# Reshaping a helical minibinder against a Fido domain protein

The target is a bacterial Fido domain-containing protein, possibly a single domain of it, and the binder has 69 residues. Every structure and outcome here is a computed prediction, untested by experiment.

Target sequence: MADLITRYSRAFHWLQRYDDGQLEAPAGQPGGHLPSEAEAMSALGELKRVLIERGEATNLFASVRGTGLGAIFGNLDQSVFGEPAYPSVESKAAHLLYFVVKNHPFVDGNKRSGAFLFVDFLQRNEHLLNEAGEPIINEAGLTALTLLVAESDPKQKEVLIRLIMCMLGRG

Starting design: EEEEESEDFKEELKKFVKELQEYFKVMEKELKKKSESEEEYYEMKKRFKKLRKTFKRIVKRLAEELDEL

The two are predicted to dock like this:
């Protein structure tokens, strides 16, 4: 009996939240500290170096294009009518992944850069590990989620963001 | 060695797929309960269904590429 309760505790938690009328992700961790564009590019530079050494990227990887990453960070940090447009760690993380993957701020490596910045942001905000100390998303999951964002129709943005936020809100 | 890493990735993928599929089901049920109109419900349900189909296609493709290693 206790093993069933422990084994399925995540499902029961989720069902309770939905029964309590929380259709969206939980309110989440307020705020969320975005790195500066320079800090984000420094982190991507380290990834780039490693990938090039492994033969998995060229110098075009994470090279900023046009409006670039700064426009995305500016958008995430904006307020509308005095309220943050993206008020929580979960909201910022989900939209960061979405915007990088969809808006293509880089010449090459947008999916990998988006996935990296997503987990880097979660780590900076102490949100990469769940209450059990396990990663909130495994490597295969990050891959599949990133591809889901990339392949999604723009009309599915709202439901996709909610899905990602619900996944991140479990804690 | 490479086959062992591929099998570990597959197992992680299966775990994630199961969790995400449950999230899809719960969110779809909540949408039915929370929609303000029948039109809103069907439109959002269609968006969820399309997203779910896309996810299944991605998982299938990933599994096929792992089998080719």
């Amino acid at each position: 009996m206790a093993d069933l309760i422990t084994r399925y505790s995540r499902a029961f938690h989720w069902l309770q939240r939905y029964d309590d009328g929380q259709l969206e992700a939980p309110a989440g961790q307020p705020g969320g500290h975005l790195p500066s564009e320079a800090e984000a590019m420094s982190a991507l530079g380290e990834l780039k170096r490693v990938l090039i050494e492994r033969g998995e990227a060229t110098n075009l990887f994470a090279s900023v294009r046009g409006t670039g990453l700064g426009a995305i960070f500016g958008n995430l940090d904006q307020s509308v009518f005095g309220e943050p447009a993206y008020p929580s760690v979960e909201s910022k993380a989900a939209h960061l992944l979405y915007f990088v993957v969809k808006n293509h701020p880089f010449v090459d490596g947008n999916k990998r850069s988006g996935a990296f910045l997503f987990v880097d942001f979660l780590q900076r905000n102490e949100h990469l590990l769940n209450e059990a100390g396990e990663p909130i998303i495994n490597e295969a999951g990050l891959t599949a989620l990133t591809l889901l964002v990339a392949e999604s129709d723009p009309k599915q943005k709202e439901v996709l963001i909610r899905l990602i936020m619900c996944m991140l809100g479990r804690g | 060695e490479e086959e062992e890493e591929s099998e570990d990735f597959k197992e992680e993928l299966k775990k994630f797929v199961k969790e995400l599929q449950e999230y899809f089901k719960v969110m779809e049920k909540e949408l039915k309960k929370k929609s303000e109109s029948e039109e809103e419900y069907y439109e959002m349900k269609k968006r969820f269904k399309k997203l779910r189909k896309t996810f299944k296609r991605i998982v299938k493709r990933l599994a096929e590429e792992l089998d080719e290693l």

The binder lays two helices mainly against the target's C-terminal helices. From the first, Phe16 sits on target Gly141 and Ala144, while Leu20, Phe24 and Met27 gather around target Leu163. From the second, Leu51, Phe55 and Ile58 meet target Leu148. Each mutant is made from, and compared with, the best design so far, called the reference.

## 1. F16Y and Y23I

Binder Phe16 covers target Ile137, Gly141, Ala144 and Met167, and binder Tyr23 also touches that methionine. Together, the replacements are predicted to impair binding severely and are dropped. The mutant cannot be placed reliably; the added hydroxyl at position 16 may crowd a close fit, but either change could be responsible.

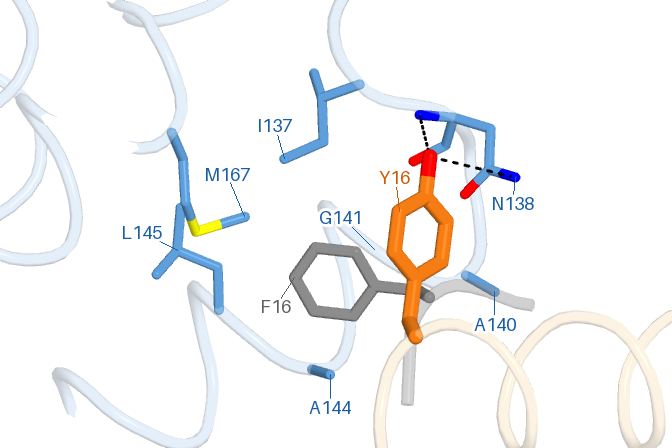
F16Y, with the old side chain gray, the new one orange, and target residues including Ile137, Gly141, Ala144 and Met167 blue. Each close-up shows one of several predicted models, with close polar atoms joined by dashes; only those that persist from model to model count as bonds in the text.

## 2. F24I

Binder Phe24 rests on target Leu163. With isoleucine there, the mutant is expected to be a weaker binder, so phenylalanine stays. Its docking is uncertain, though a shorter, beta-branched side chain may reach the leucine less well than a flat ring.

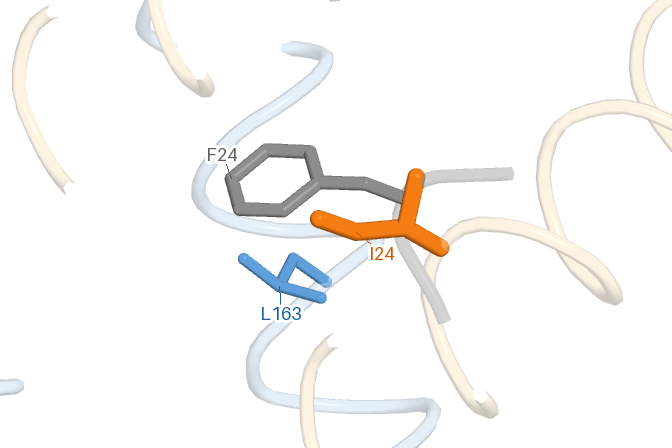
F24I beside target Leu163.

## 3. Y23T and M27L

Binder Tyr23 touches target Met167, while binder Met27 lies against target Arg162 and Leu163. The modelled interface improves, and this mutant becomes the reference. Thr23 meets target Leu163 and Cys166 and hydrogen-bonds to Arg170; Leu27 keeps methionine's partners and adds target Cys166. The more compact pair may seat better along this target helix, although their contributions cannot be separated.

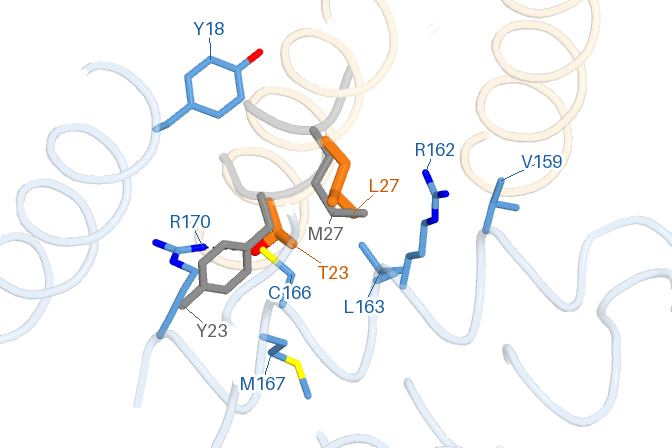
Y23T and M27L against target Arg162, Leu163, Cys166, Met167 and Arg170.

## 4. R47F

On the binder's second helix, Arg47 leans on target Val159. The phenylalanine mutant is predicted to bind far more weakly and is set aside. No dependable binding geometry emerges. A rigid, nonpolar ring may be ill suited to a spot bordered by target Lys155, Gln156 and Glu158.

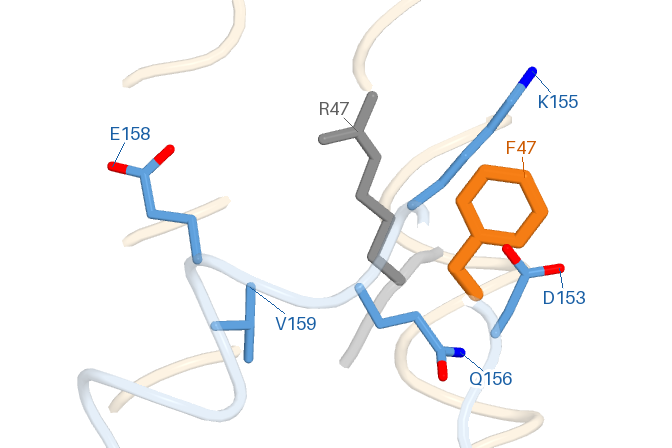
R47F near target Lys155, Gln156, Glu158 and Val159.

## 5. K15L, F24H and E30L

In the binder, Lys15 grazes target Asn138, Phe24 contacts target Leu163, and Glu30 now has no consistent partner. The modelled interface deteriorates sharply, and the reference stands. With no trustworthy placement, the cause is open, but polar histidine against a leucine is one plausible cost.

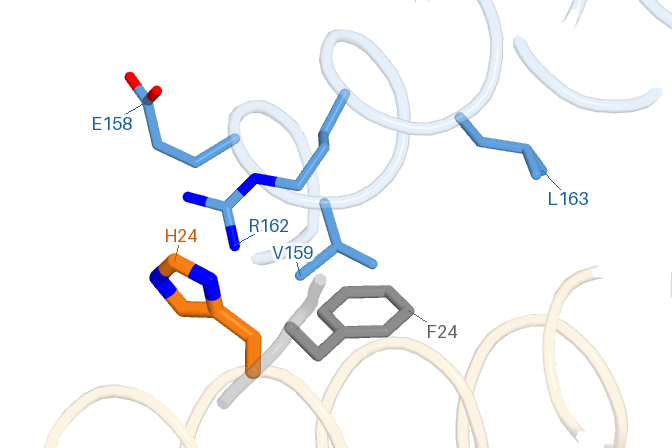
F24H near target Val159, Arg162 and Leu163.

## 6. L27W

Binder Leu27 nestles among target Arg162, Leu163 and Cys166. Tryptophan is predicted to impair binding greatly, so leucine remains. The mutant has no well-defined position on the target, perhaps because an indole is too bulky for a space that accommodates leucine or methionine.

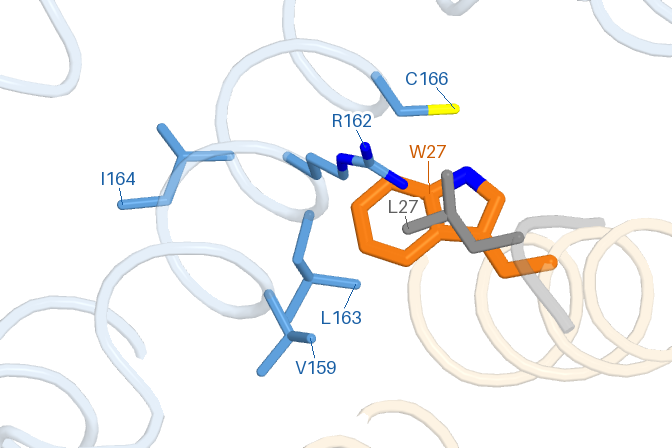
L27W laid onto the reference pose, beside target Arg162, Leu163 and Cys166.

## 7. L13I

Binder Leu13 sits on target Ala140. Its isomer gives what is expected to be a much weaker binder and is discarded. There are no reliable new contacts to explain this. Moving the branch toward the backbone may spoil a close approach to the alanine or make the helix less favorable.

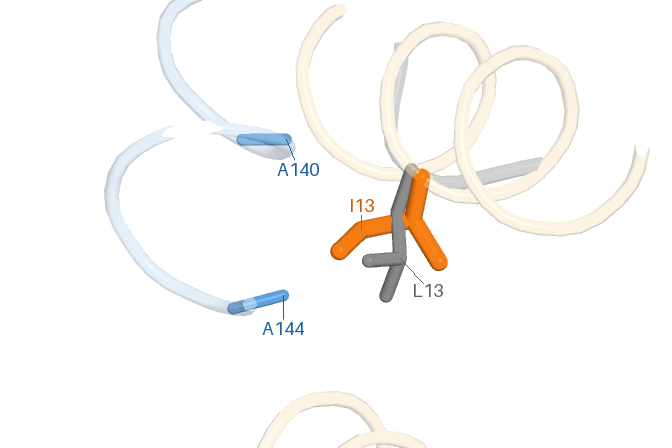
L13I laid onto the reference pose, facing target Ala140 and Ala144.

## 8. F16I, F24M and T54V

Binder Phe16 covers the patch around target Gly141, Phe24 meets target Leu163, and Thr54 touches target Leu148 and Glu151. This mutant is predicted to bind much more weakly, and nothing carries forward. Its placement is unresolved. Losing two aromatic rings could thin the hydrophobic contact, though the lost threonine hydroxyl may also matter.

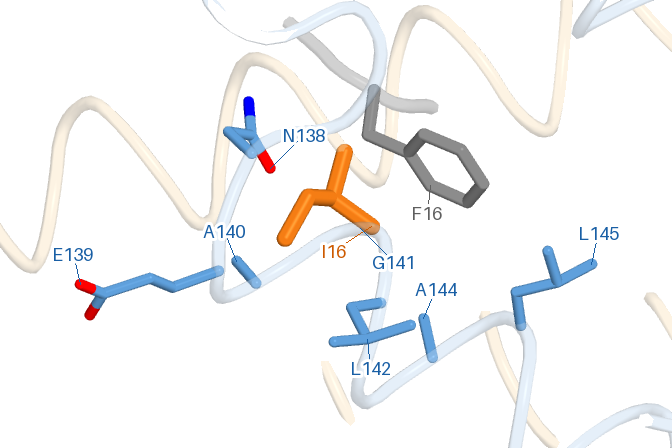
F16I laid onto the reference pose, near target Ala140, Gly141 and Ala144.

## 9. I58V

Binder Ile58 lies across target Leu147, Leu148 and Glu151. Trimming it to valine is predicted to improve binding, giving a new reference. Val58 releases target Leu148 but keeps the other two, and binder Leu62 gains target Thr143. The smaller side chain may let this end of the helix settle closer.

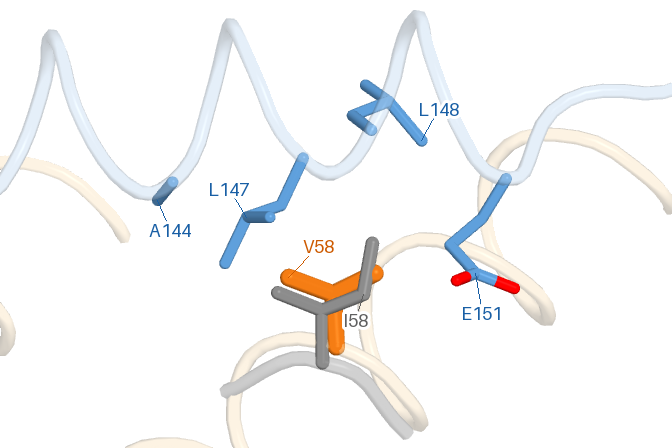
I58V against target Ala144, Leu147, Leu148 and Glu151.

## 10. V26E, R47D and F48L

Binder Val26 only brushes target Cys166 and Arg170. Binder Arg47 now forms a salt bridge with target Glu158 and, like Phe48, touches target Val159. The mutant is expected to be a stronger binder, and all three replacements enter the reference.

Glu26 makes a salt bridge with target Arg170, Asp47 hydrogen-bonds to target Gln156, and Leu48 scarcely reaches target Val159. Binder Leu31 and Met44 gain target Arg162, and Val58 trades target Glu151 for Ala144, while Leu27 loses target Cys166. The new polar pairings plausibly outweigh the losses, but no replacement is tested alone.

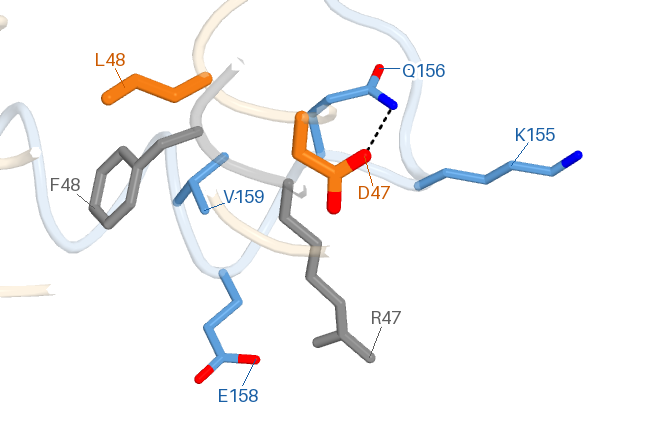
R47D and F48L near target Gln156, Glu158 and Val159.

## 11. L27I and L31V

Both binder leucines touch target Arg162, and Leu27 also meets target Leu163. The modelled interface deteriorates, so both are retained. Ile27 adds target Cys166, but Val31 holds no lasting contact; binder Met44 loses target Arg162 and Thr23 loses target Met167. Poorer packing around the arginine's long side chain is a possible explanation.

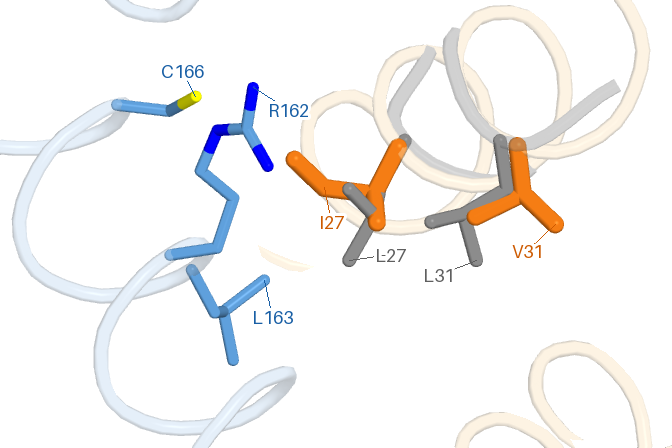
L27I and L31V near target Arg162, Leu163 and Cys166, with the old binder laid onto the new pose.

## 12. E19W and K50S

Binder Glu19 has a backbone hydrogen bond with target Arg170, and Lys50 rests on target Gln156. Predicted binding is essentially unchanged, and the reference stays. Trp19 keeps the backbone bond and lies against target Met167 and Arg170. Ser50 hydrogen-bonds to target Gln156 as binder Asp47 stops doing so, suggesting that gains and losses cancel.

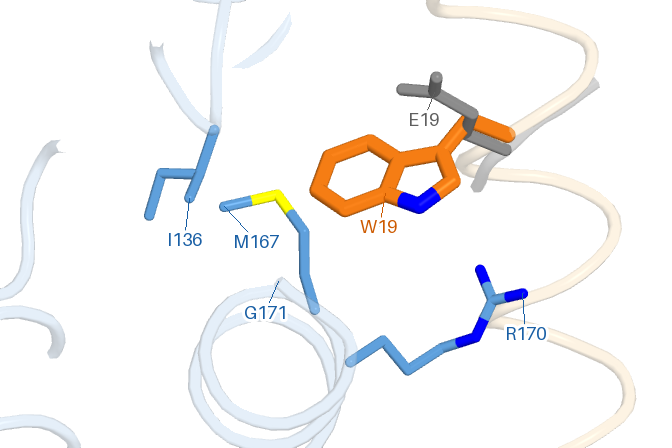
E19W beside target Ile136, Met167 and Arg170.

## 13. R61V

Binder Arg61 forms a salt bridge with target Glu151. The valine mutant is predicted to bind more weakly and is not kept. Val61 finds no stable partner, and binder Arg57 also loses its bridge to that glutamate. Positive charge here appears to help secure the second helix.

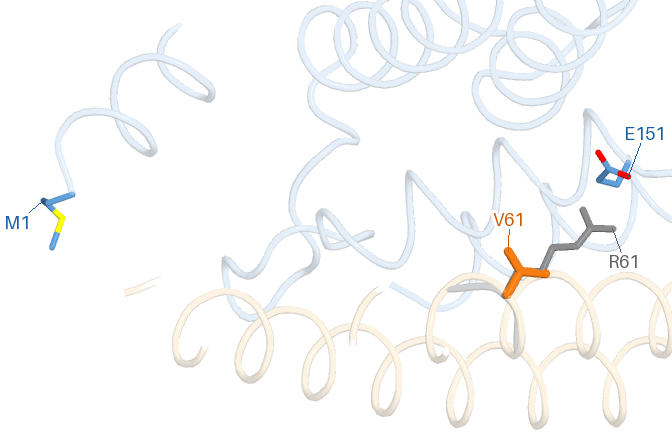
R61V with target Met1 and Glu151.

## 14. F9E

Binder Phe9 contacts target Ile5, Glu139, Ala140 and Thr143. With glutamate, the design is expected to bind about equally well, leaving the reference in place. Glu9 instead meets target Trp14 and forms a salt bridge with target Arg10, while binder Glu19 and Thr23 lose their hydrogen bonds to target Arg170. The new charge pair may offset what is lost.

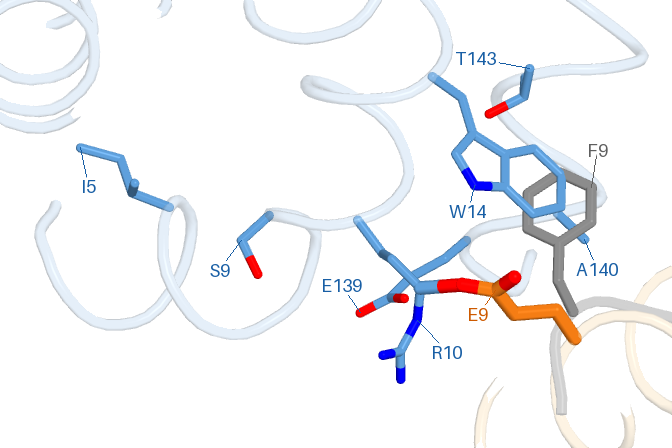
F9E among target Ile5, Arg10, Trp14, Ala140 and Thr143.

## 15. E19W, M44F and L66Q

Binder Glu19 has its backbone bond to target Arg170, Met44 spans target Glu158, Val159 and Arg162, and Leu66 touches target Ile5. The modelled interface is neither better nor worse, and none is adopted. Trp19 adds target Ile136 and Met167, Phe44 only skims methionine's former partners, and Gln66 moves to target Trp14. Contact seems merely redistributed.

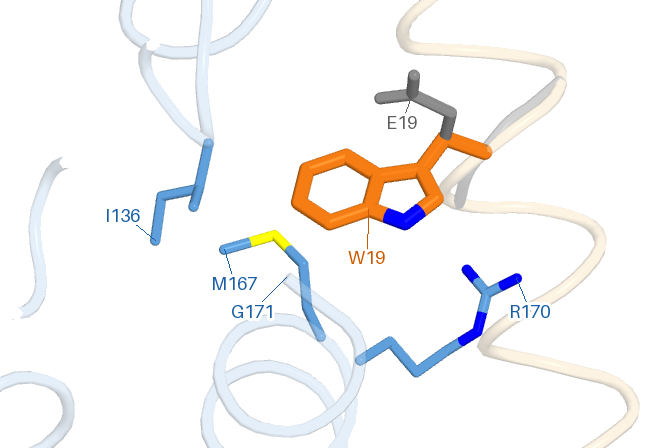
E19W with target Ile136, Met167, Arg170 and Gly171.

## 16. L27E, K50Q and L51M

Binder Leu27 meets target Arg162 and Leu163, Lys50 touches target Gln156, and Leu51 sits among target Leu148, Val159 and Leu160. The combination is predicted to impair binding markedly and is rejected.

Glu27 gains a salt bridge to target Arg162, Gln50 keeps lysine's partner, and Met51 exchanges target Val159 for Ser152 and Leu163. However, binder Leu20, Thr23 and Leu31 lose target Leu163, Met167 and Arg162, respectively. The bridge probably cannot repay the disturbed packing and the cost of putting a charge beside hydrophobic residues.

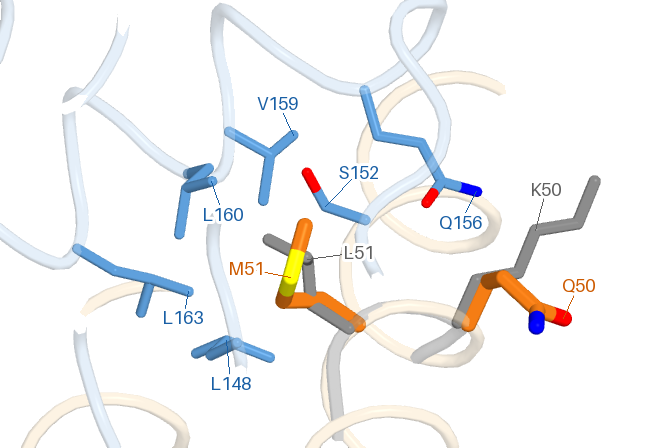
L51M and K50Q near target Leu148, Gln156, Val159 and Leu160.

## 17. F16G, M44F and D47Q

Binder Phe16 covers target Ile137, Gly141, Ala144 and Met167, Met44 spans target Glu158, Val159 and Arg162, and Asp47 hydrogen-bonds to target Gln156. A far weaker binder is expected, so the reference holds. Gly16 makes only glancing contact, Phe44 retains just target Glu158, and Gln47 lacks the hydrogen bond. Removing the ring likely leaves a cavity and loosens the helix, though all three changes may contribute.

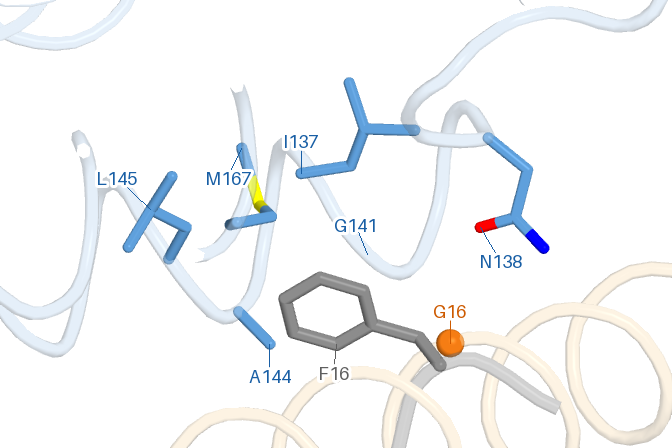
F16G opposite target Ile137, Gly141, Ala144 and Met167.

## The final design and what the target wants

The best design is mutant 10, which carries Y23T, V26E, M27L, R47D, F48L and I58V. It is predicted to bind far more tightly than the starting design, with a confidently modelled interface.

Final design: EEEEESEDFKEELKKFVKELQETFKELEKELKKKSESEEEYYEMKKDLKKLRKTFKRVVKRLAEELDEL

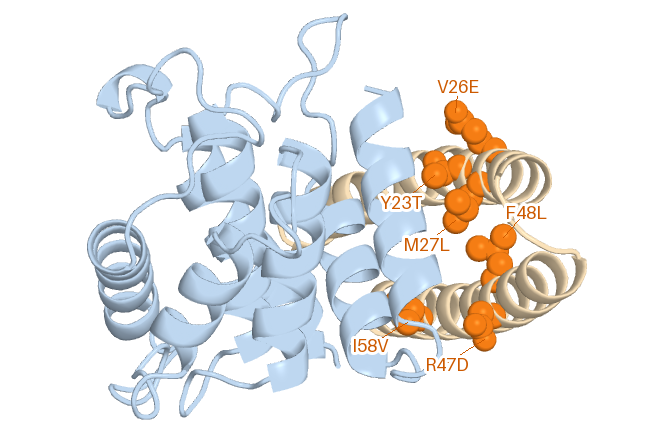
The final complex, with the target pale blue, the binder pale orange, and side chains that differ from the start as orange spheres.

The predictions favor a closely fitted hydrophobic center: binder Leu13 on target Ala140, Phe16 over target Gly141 and Ala144, and Leu20, Phe24 and Leu27 around target Leu163. On the binder's second helix, Leu51 and Phe55 cover target Leu148, while Leu62 and a small Val58 meet target Ala144 and Leu147.

Around that center, they favor matched polar partners: binder Thr23 and Glu26 for target Arg170, Asp47 for target Gln156, and Arg57 and Arg61 for target Glu151. Support for the first three comes from combined replacements. Binder positions 9 and 19 appear more permissive.

Single replacements argue against isoleucine at binder positions 13 and 24, tryptophan at 27, phenylalanine at 47 and valine at 61. Combined ones suggest keeping Phe16 and avoiding charge at 27, since a new salt bridge need not improve predicted binding when the surrounding packing suffers.